Substitutions in a minibinder directed against a bacterial transposase

The target was a transposase from Pseudomonadota, possibly a single domain of the full protein. Its binding site consisted mainly of β-strands and their adjoining loops, which the 77-residue minibinder met with a strand, a loop and a helix. All structures and binding effects described here were computed, and none was measured.

Target sequence: MGSTLHSLCAGAWDERQRRGRTWRGLARYAIDGSTLRTSDTPENRQHFGAQVYASGVVASYPQLRLLTLTALATHLVREAVFGEYGKSEMRYARDLLQAVPDHSLTVFDKGFLSADLLLQLQQAGTERHWLIPAKANSKWERLDPHPTDYRVRMKVSPQAREHNPTLPAYWEARAI

Starting binder sequence: MEREIKVPKSREEFLRIAREILRAQDGRVYLYNPNPPPEALTREEVEDLFVIFAAKMFLKRGLIGRFLPLFRLRRRR

In silico complex, binder last:
């Protein structure tokens, strides 16, 4: 079970500060994930689970996933989602997208590089921009010769398109 | 790489270490949306945005996972 710590007061305060602290007309945010330890009780182990390492060893304590949408100018958390360790950070990130305001630039960790997530963010409103590091094994077709700021085309995986048939076969980004 | 990082003693040292970590990832490429495009970003601007992001991740891992963001939210109650 995931739940959201909704922050109506923080959201209203952040909106006032955003108007005074924009960068190129955009408010800056980050979406980031963490794993938190809970009290080690049988109820917490059953409810939240524990990490199972590749060796099969179970972590010594129960854990939960926490994702936050944080305003970079003020360091305030605008929205948070948390839940079972066993669910992916990507699922929780999609829950946070509705809290991303218009006229914004959101930075992500490379683990969130997903057409489903980023196209949803880009298309959900007005001027909702994203910035993310590529993974070391990222592959793309380079669409122009500019040496340091060029367009790329990336394939959307068959698995992602099977899960969400509305996704295109390819998507584009600028690379820098 | 985190296991090799000493705990910083100041904010300035923290930011310097985060910047070193980012730049040690030689040849890293950043992606951003094309349409409608924001104004073109410079490499320095991208790195600065990610220094702040990396600094927050390092601090969270160094202090306890529900550190500043959740603590600030809960303090309003």

In the starting model, the binder strand spanning Val29 to Tyr32 made backbone hydrogen bonds with target Ile132, Ala134, Arg174 and Ile176. Every substitution was made in the binder, and each mutant was compared with the parent sequence, meaning the best design up to that point.

1. Arg75, a loop residue with no steady target contact, was changed to Gly. With this substitution in the sequence, predicted affinity was essentially unchanged. Gly75 also made no lasting contact, so the position probably contributed little, although the pose shifted. The parent sequence was retained.

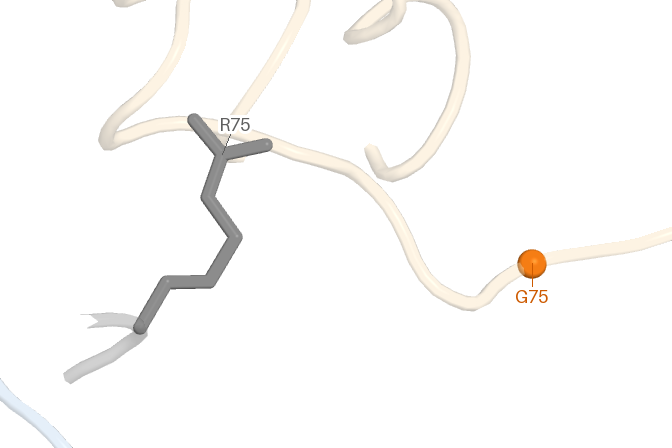
Arg75 to Gly, with the old binder laid onto the new pose and no target residue near enough to draw; close-ups show old side chains in gray, new ones in orange and target residues in blue. Dashes in these pictures mark polar contacts in a single prediction; the text follows the consensus of the predictions, so the two can differ.

2. Arg28, a strand residue that only grazed target Ile176, was changed to Ile. The mutant was predicted to be a stronger binder than its parent. The pose shifted and Ile28 packed against target Pro133. A branched, nonpolar side chain may have suited both the strand and this hydrophobic neighbor. The mutant became the parent sequence.

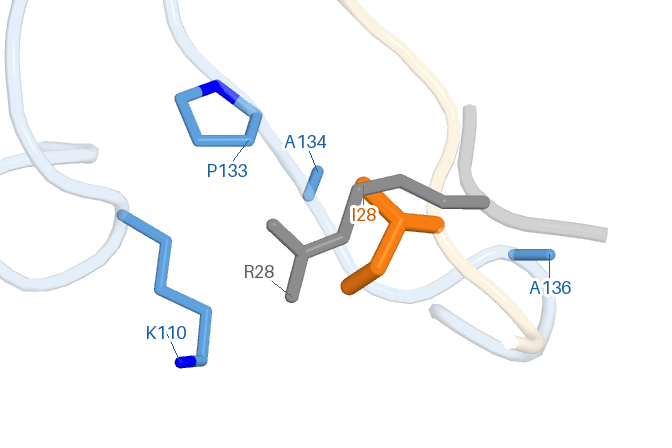
Arg28 to Ile, with target Lys110, Pro133, Ala134 and Ala136.

3. Glu39 to Tyr was combined with Val46 to His. The backbone of Glu39 had hydrogen-bonded to target Arg24, while Val46, in the helix, lightly touched target Ile176. In the model, the pair probably left the binder holding the target less tightly. No reliable pose emerged, so contacts could not explain the result, and both substitutions were discarded.

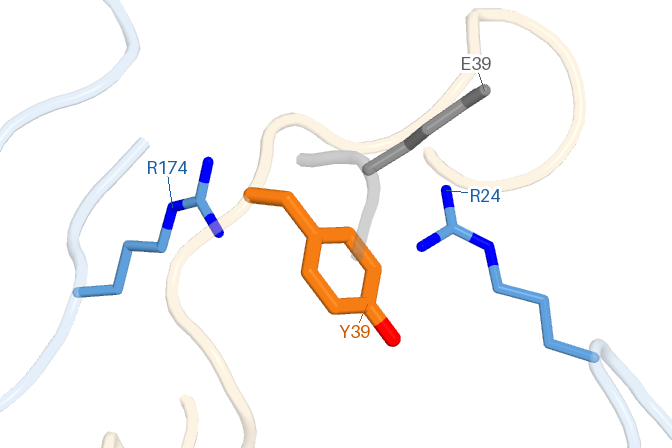
Glu39 to Tyr, laid onto the parent's pose, with target Arg24 and Arg174.

4. Pro37 to Asp was paired with Leu49 to Asn. The loop proline had rested on target Arg24, and the helical leucine on target Arg28, Leu105 and Leu131. The pair was predicted to impair binding. In a shifted pose, Asp37 scarcely reached target Arg24, and Asn49 exchanged its packing for a hydrogen bond to target Arg28. Lost packing at either position could have been responsible, and the parent sequence stood.

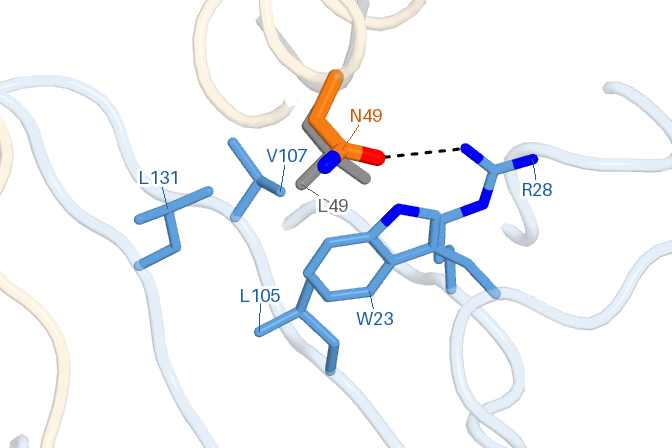
Leu49 to Asn, with target Trp23, Arg28, Leu105, Val107 and Leu131.

5. Ala40, whose backbone hydrogen-bonded to target Arg24, was changed to Pro. According to the prediction, the mutant bound about as well as its parent. Pro40 kept that bond, which may explain the tolerance, and added packing on target Asp149 without evident benefit. It was not carried forward.

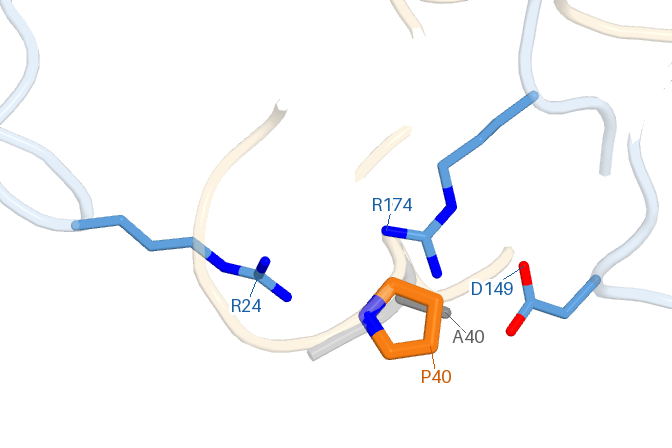
Ala40 to Pro, with target Arg24, Asp149 and Arg174.

6. Glu45, a helix residue that lay against target Trp23 and formed a salt bridge with target Arg24, was changed to Leu. Once Leu45 was in the sequence, predicted affinity was lower. Leucine preserved the tryptophan contact but could not pair with the arginine, suggesting that the charge mattered. Glu45 was retained.

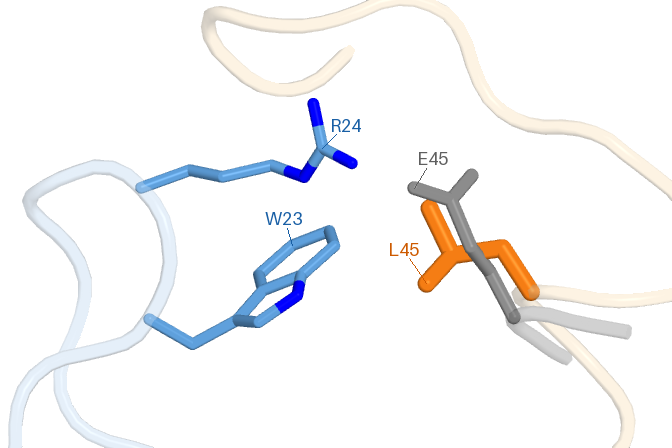
Glu45 to Leu, with target Trp23 and Arg24.

7. The same Glu45, with its contacts to target Trp23 and Arg24, was changed to Met. This mutant was modelled as a weaker binder than the parent sequence. The pose shifted, and Met45 only brushed target Arg24. Both uncharged replacements had removed the salt bridge, the likeliest shared cause, and Glu45 again stayed.

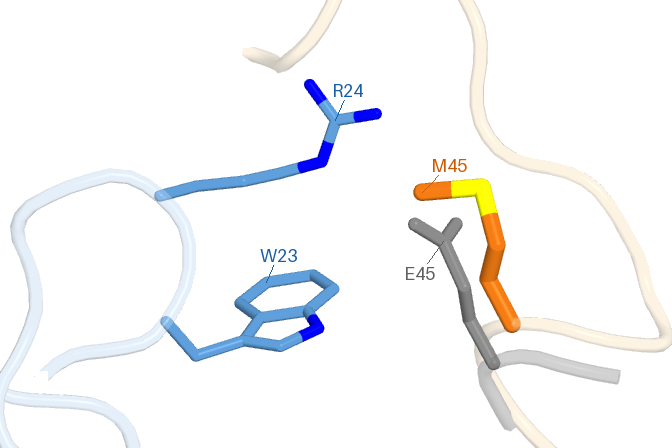
Glu45 to Met, with target Trp23 and Arg24.

8. Asn35 to Leu, Phe50 to Tyr and Leu59 to Glu were introduced together. The Asn35 backbone had bonded to target His129, Phe50 had packed on target Val107 and Leu131 to Pro133, and Leu59 had no steady partner. The combination was predicted to leave the binder holding the target far more tightly. In a shifted pose, Leu35 packed on target Trp23 and His129, while Glu59 grazed target His75. Tyr50 kept most of the aromatic packing and hydrogen-bonded to the backbone of target Phe108 and Leu131. Its hydroxyl and the new leucine packing were both plausible contributors, but neither was tested alone. All three substitutions entered the parent sequence.

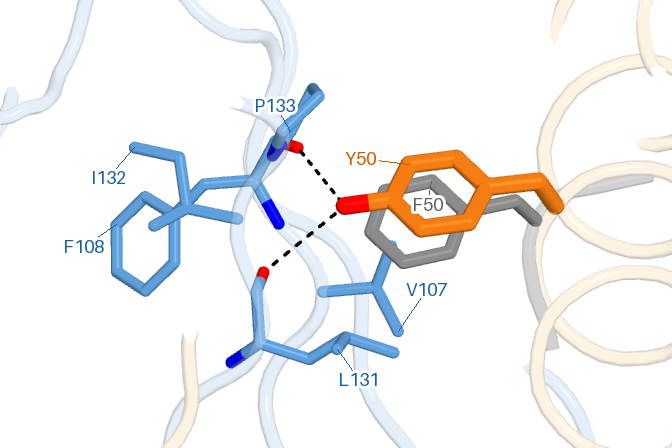
Phe50 to Tyr, with target Val107, Phe108, Leu131, Ile132 and Pro133.

9. Leu31 to Met, Asn33 to Asp and Leu41 to Met were combined. Leu31 had sat among target Leu113, Trp130, Ala134, Trp140, Met154 and Ala175. Asn33 had hydrogen-bonded to target Arg128, His129 and Trp130, and Leu41 had packed on target Trp23 and Leu131. The set was predicted to impair binding severely. The pose moved, Met31 lost target Trp130, Ala134 and Ala175, and Asp33 lost the bond to the target Arg128 backbone, although Met41 added target Leu105. Poorer pocket filling, or a carboxylate unable to donate hydrogen bonds as an amide does, may have been the cause. The mutant was discarded.

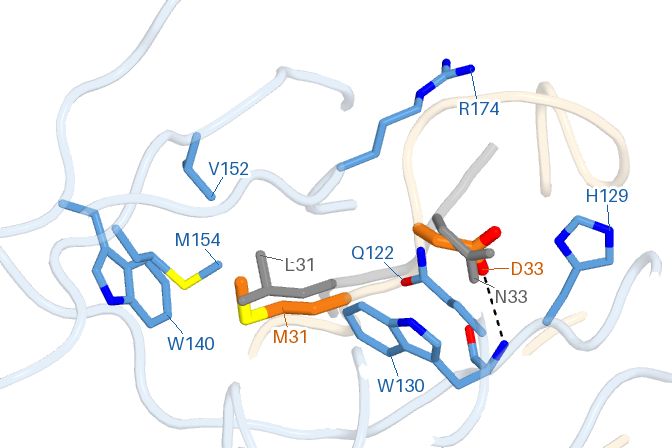
Leu31 to Met and Asn33 to Asp, with target Gln122, His129, Trp130, Trp140, Val152, Met154 and Arg174.

10. Val46 to Ala was paired with Lys56 to Val. Both helix residues had made only glancing contacts, Val46 with target Ile176 and Lys56 with target Thr70, Leu72 and His75. According to the prediction, the mutant bound far worse than its parent. Ala46 still grazed target Ile176, and Val56 packed on target Leu72 and Val107. These local contacts did not explain the loss, but the pose shifted and binder Gly27 lost its backbone bond to target Ala136. Neither substitution was kept.

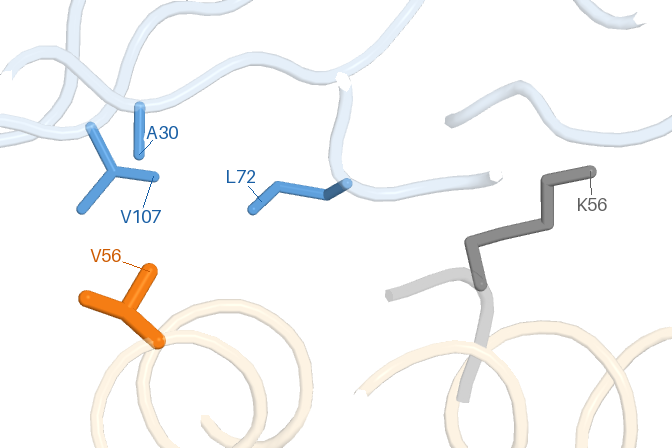
Lys56 to Val, with the old binder laid onto the new pose, beside target Ala30, Leu72 and Val107.

11. Leu49 to Asn was combined with Ala55 to Leu. Leu49 had packed on target Arg28, Leu105, Val107 and Leu131, whereas Ala55 had no steady target contact. With both in the sequence, predicted affinity was higher. Asn49 hydrogen-bonded to target Arg28 and still touched target Leu131. Leu55 made no lasting contact, but might have stabilized the helix. Since Asn49 had also appeared in the fourth mutant, its effect seemed to depend on context or to be outweighed by accompanying substitutions. This mutant became the parent sequence.

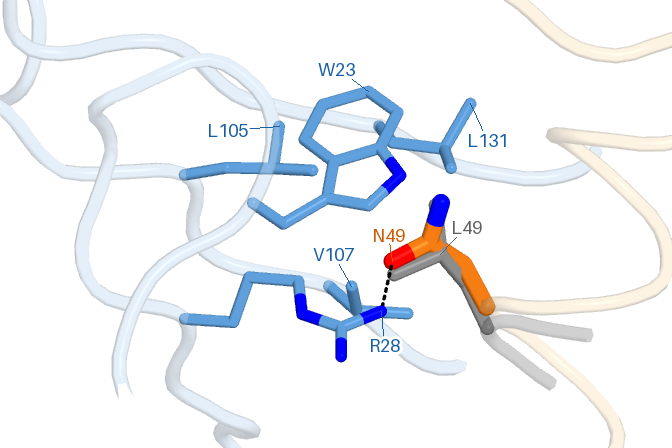
Leu49 to Asn, with target Trp23, Arg28, Leu105, Val107 and Leu131.

12. Pro34 to Ser, Ile52 to Arg and Arg74 to Leu were made together. The Pro34 backbone had bonded to target His129, Ile52 had packed on target Leu72, and Arg74 had no steady partner. The mutant was computed to be a weaker binder than its parent. Ser34 kept the backbone bond and Leu74 remained free, but Arg52 gave up the packing and lay near target Arg28. Repulsion between the arginines was a plausible, unisolated cause. The parent sequence was retained.

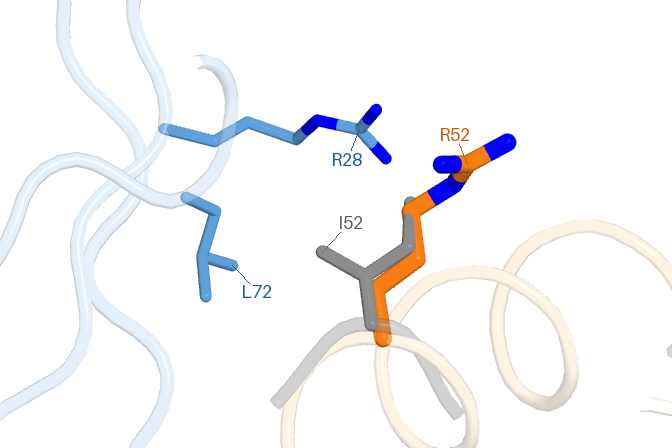
Ile52 to Arg, with target Arg28 and Leu72.

13. Pro38, which packed on target Arg24 and bonded to it through the backbone, was changed to Gly. In the model, this probably left the binder holding the target much less tightly. Gly38 made no steady contact, the pose shifted, and binder Glu39 lost its salt bridge to target Arg174. The rigid proline had likely held the loop in position, and it was kept.

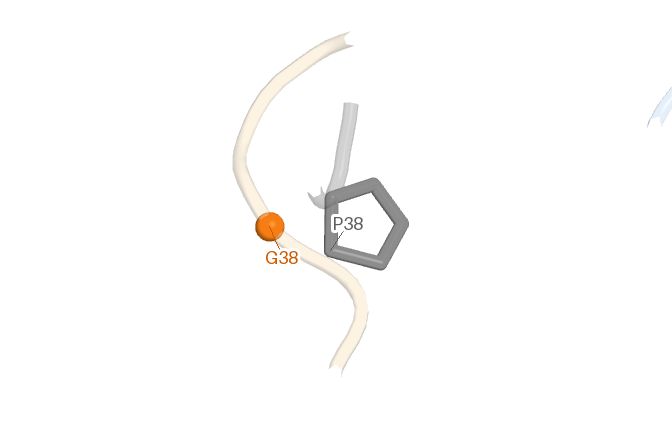
Pro38 to Gly, with the old binder laid onto the new pose and no target residue near enough to draw.

14. Ala40 to Pro, Leu73 to Ile and Arg74 to Leu were combined. The Ala40 backbone had bonded to target Arg24, Leu73 had skimmed target Arg37, Ser39 and Asp40, and Arg74 had been free. The set was predicted to impair binding greatly. Pro40 kept its bond, and neither Ile73 nor Leu74 held the target. As in the preceding mutant, binder Pro36, Glu39 and Leu41 lost contacts, hinting at a disturbed loop. Pro40 alone had been neutral in an earlier parent, so the cause remained unassigned. The mutant was discarded.

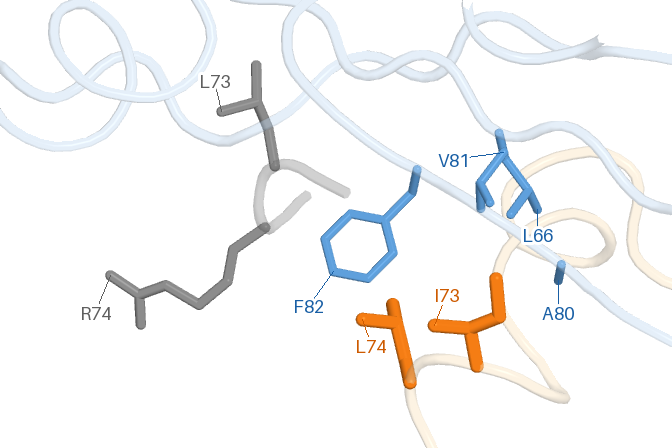
Leu73 to Ile and Arg74 to Leu, with the old binder laid onto the new pose, beside target Leu66, Ala80, Val81 and Phe82.

15. Leu31 to Tyr was paired with Met57 to Tyr. Leu31 had filled its hydrophobic pocket, and Met57 had lain against target Asp32. According to the prediction, the mutant bound far worse than its parent. In a shifted pose, Tyr31 hydrogen-bonded to target Ser138 but lost target Leu113, Trp130 and Met154, while Tyr57 made no steady contact. The ring may have fitted the pocket poorly, though either substitution could have contributed. Neither was kept.

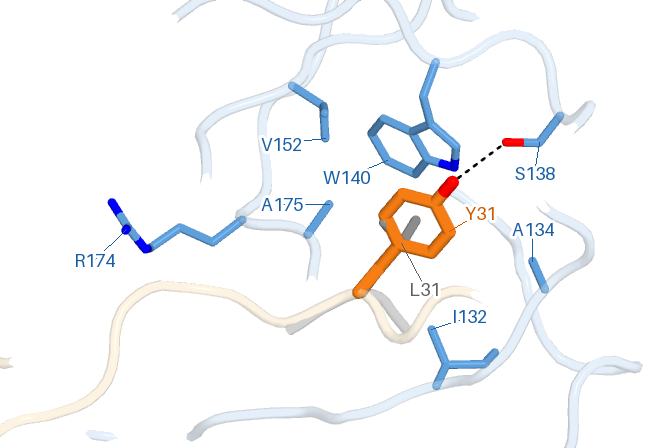
Leu31 to Tyr, with target Ile132, Ala134, Ser138, Trp140, Val152, Arg174 and Ala175.

The best design overall was the eleventh mutant, carrying Ile28, Leu35, Asn49, Tyr50, Leu55 and Glu59. It had a confidently modelled interface and was predicted to bind far better than the starting design.

Final binder sequence: MEREIKVPKSREEFLRIAREILRAQDGIVYLYNPLPPPEALTREEVEDNYVIFALKMFEKRGLIGRFLPLFRLRRRR

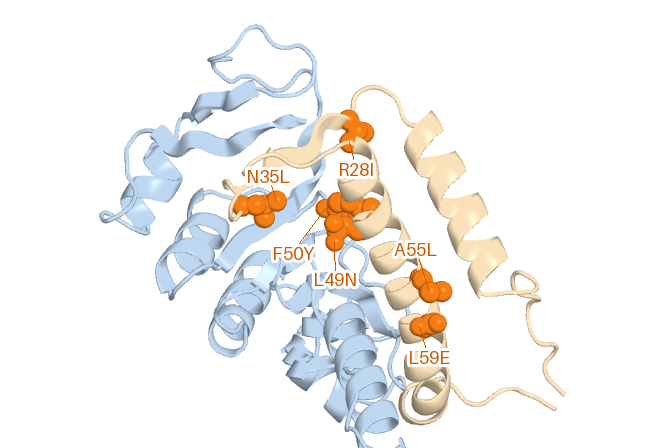
The final complex, with the target in pale blue, the binder in pale orange and side chains that differ from the start as orange spheres.

The predictions favored a binder strand paired with the target backbone, with leucine at position 31 filling the pocket around target Trp130 and Trp140, and asparagine at 33 bonding beside it. Isoleucine was preferred to arginine at 28, although its contact with target Pro133 did not persist in the final model. The clearest needs were a rigid proline at 38 and an acidic residue at 45, both facing target Arg24. With less certainty, because they arrived in combinations, the predictions also favored leucine at 35 against target Trp23 and tyrosine at 50 reaching the target backbone. They argued against glycine at 38 and nonpolar residues at 45 and, more tentatively, against methionine or tyrosine at 31, aspartate at 33 and a positive charge at 52 near target Arg28.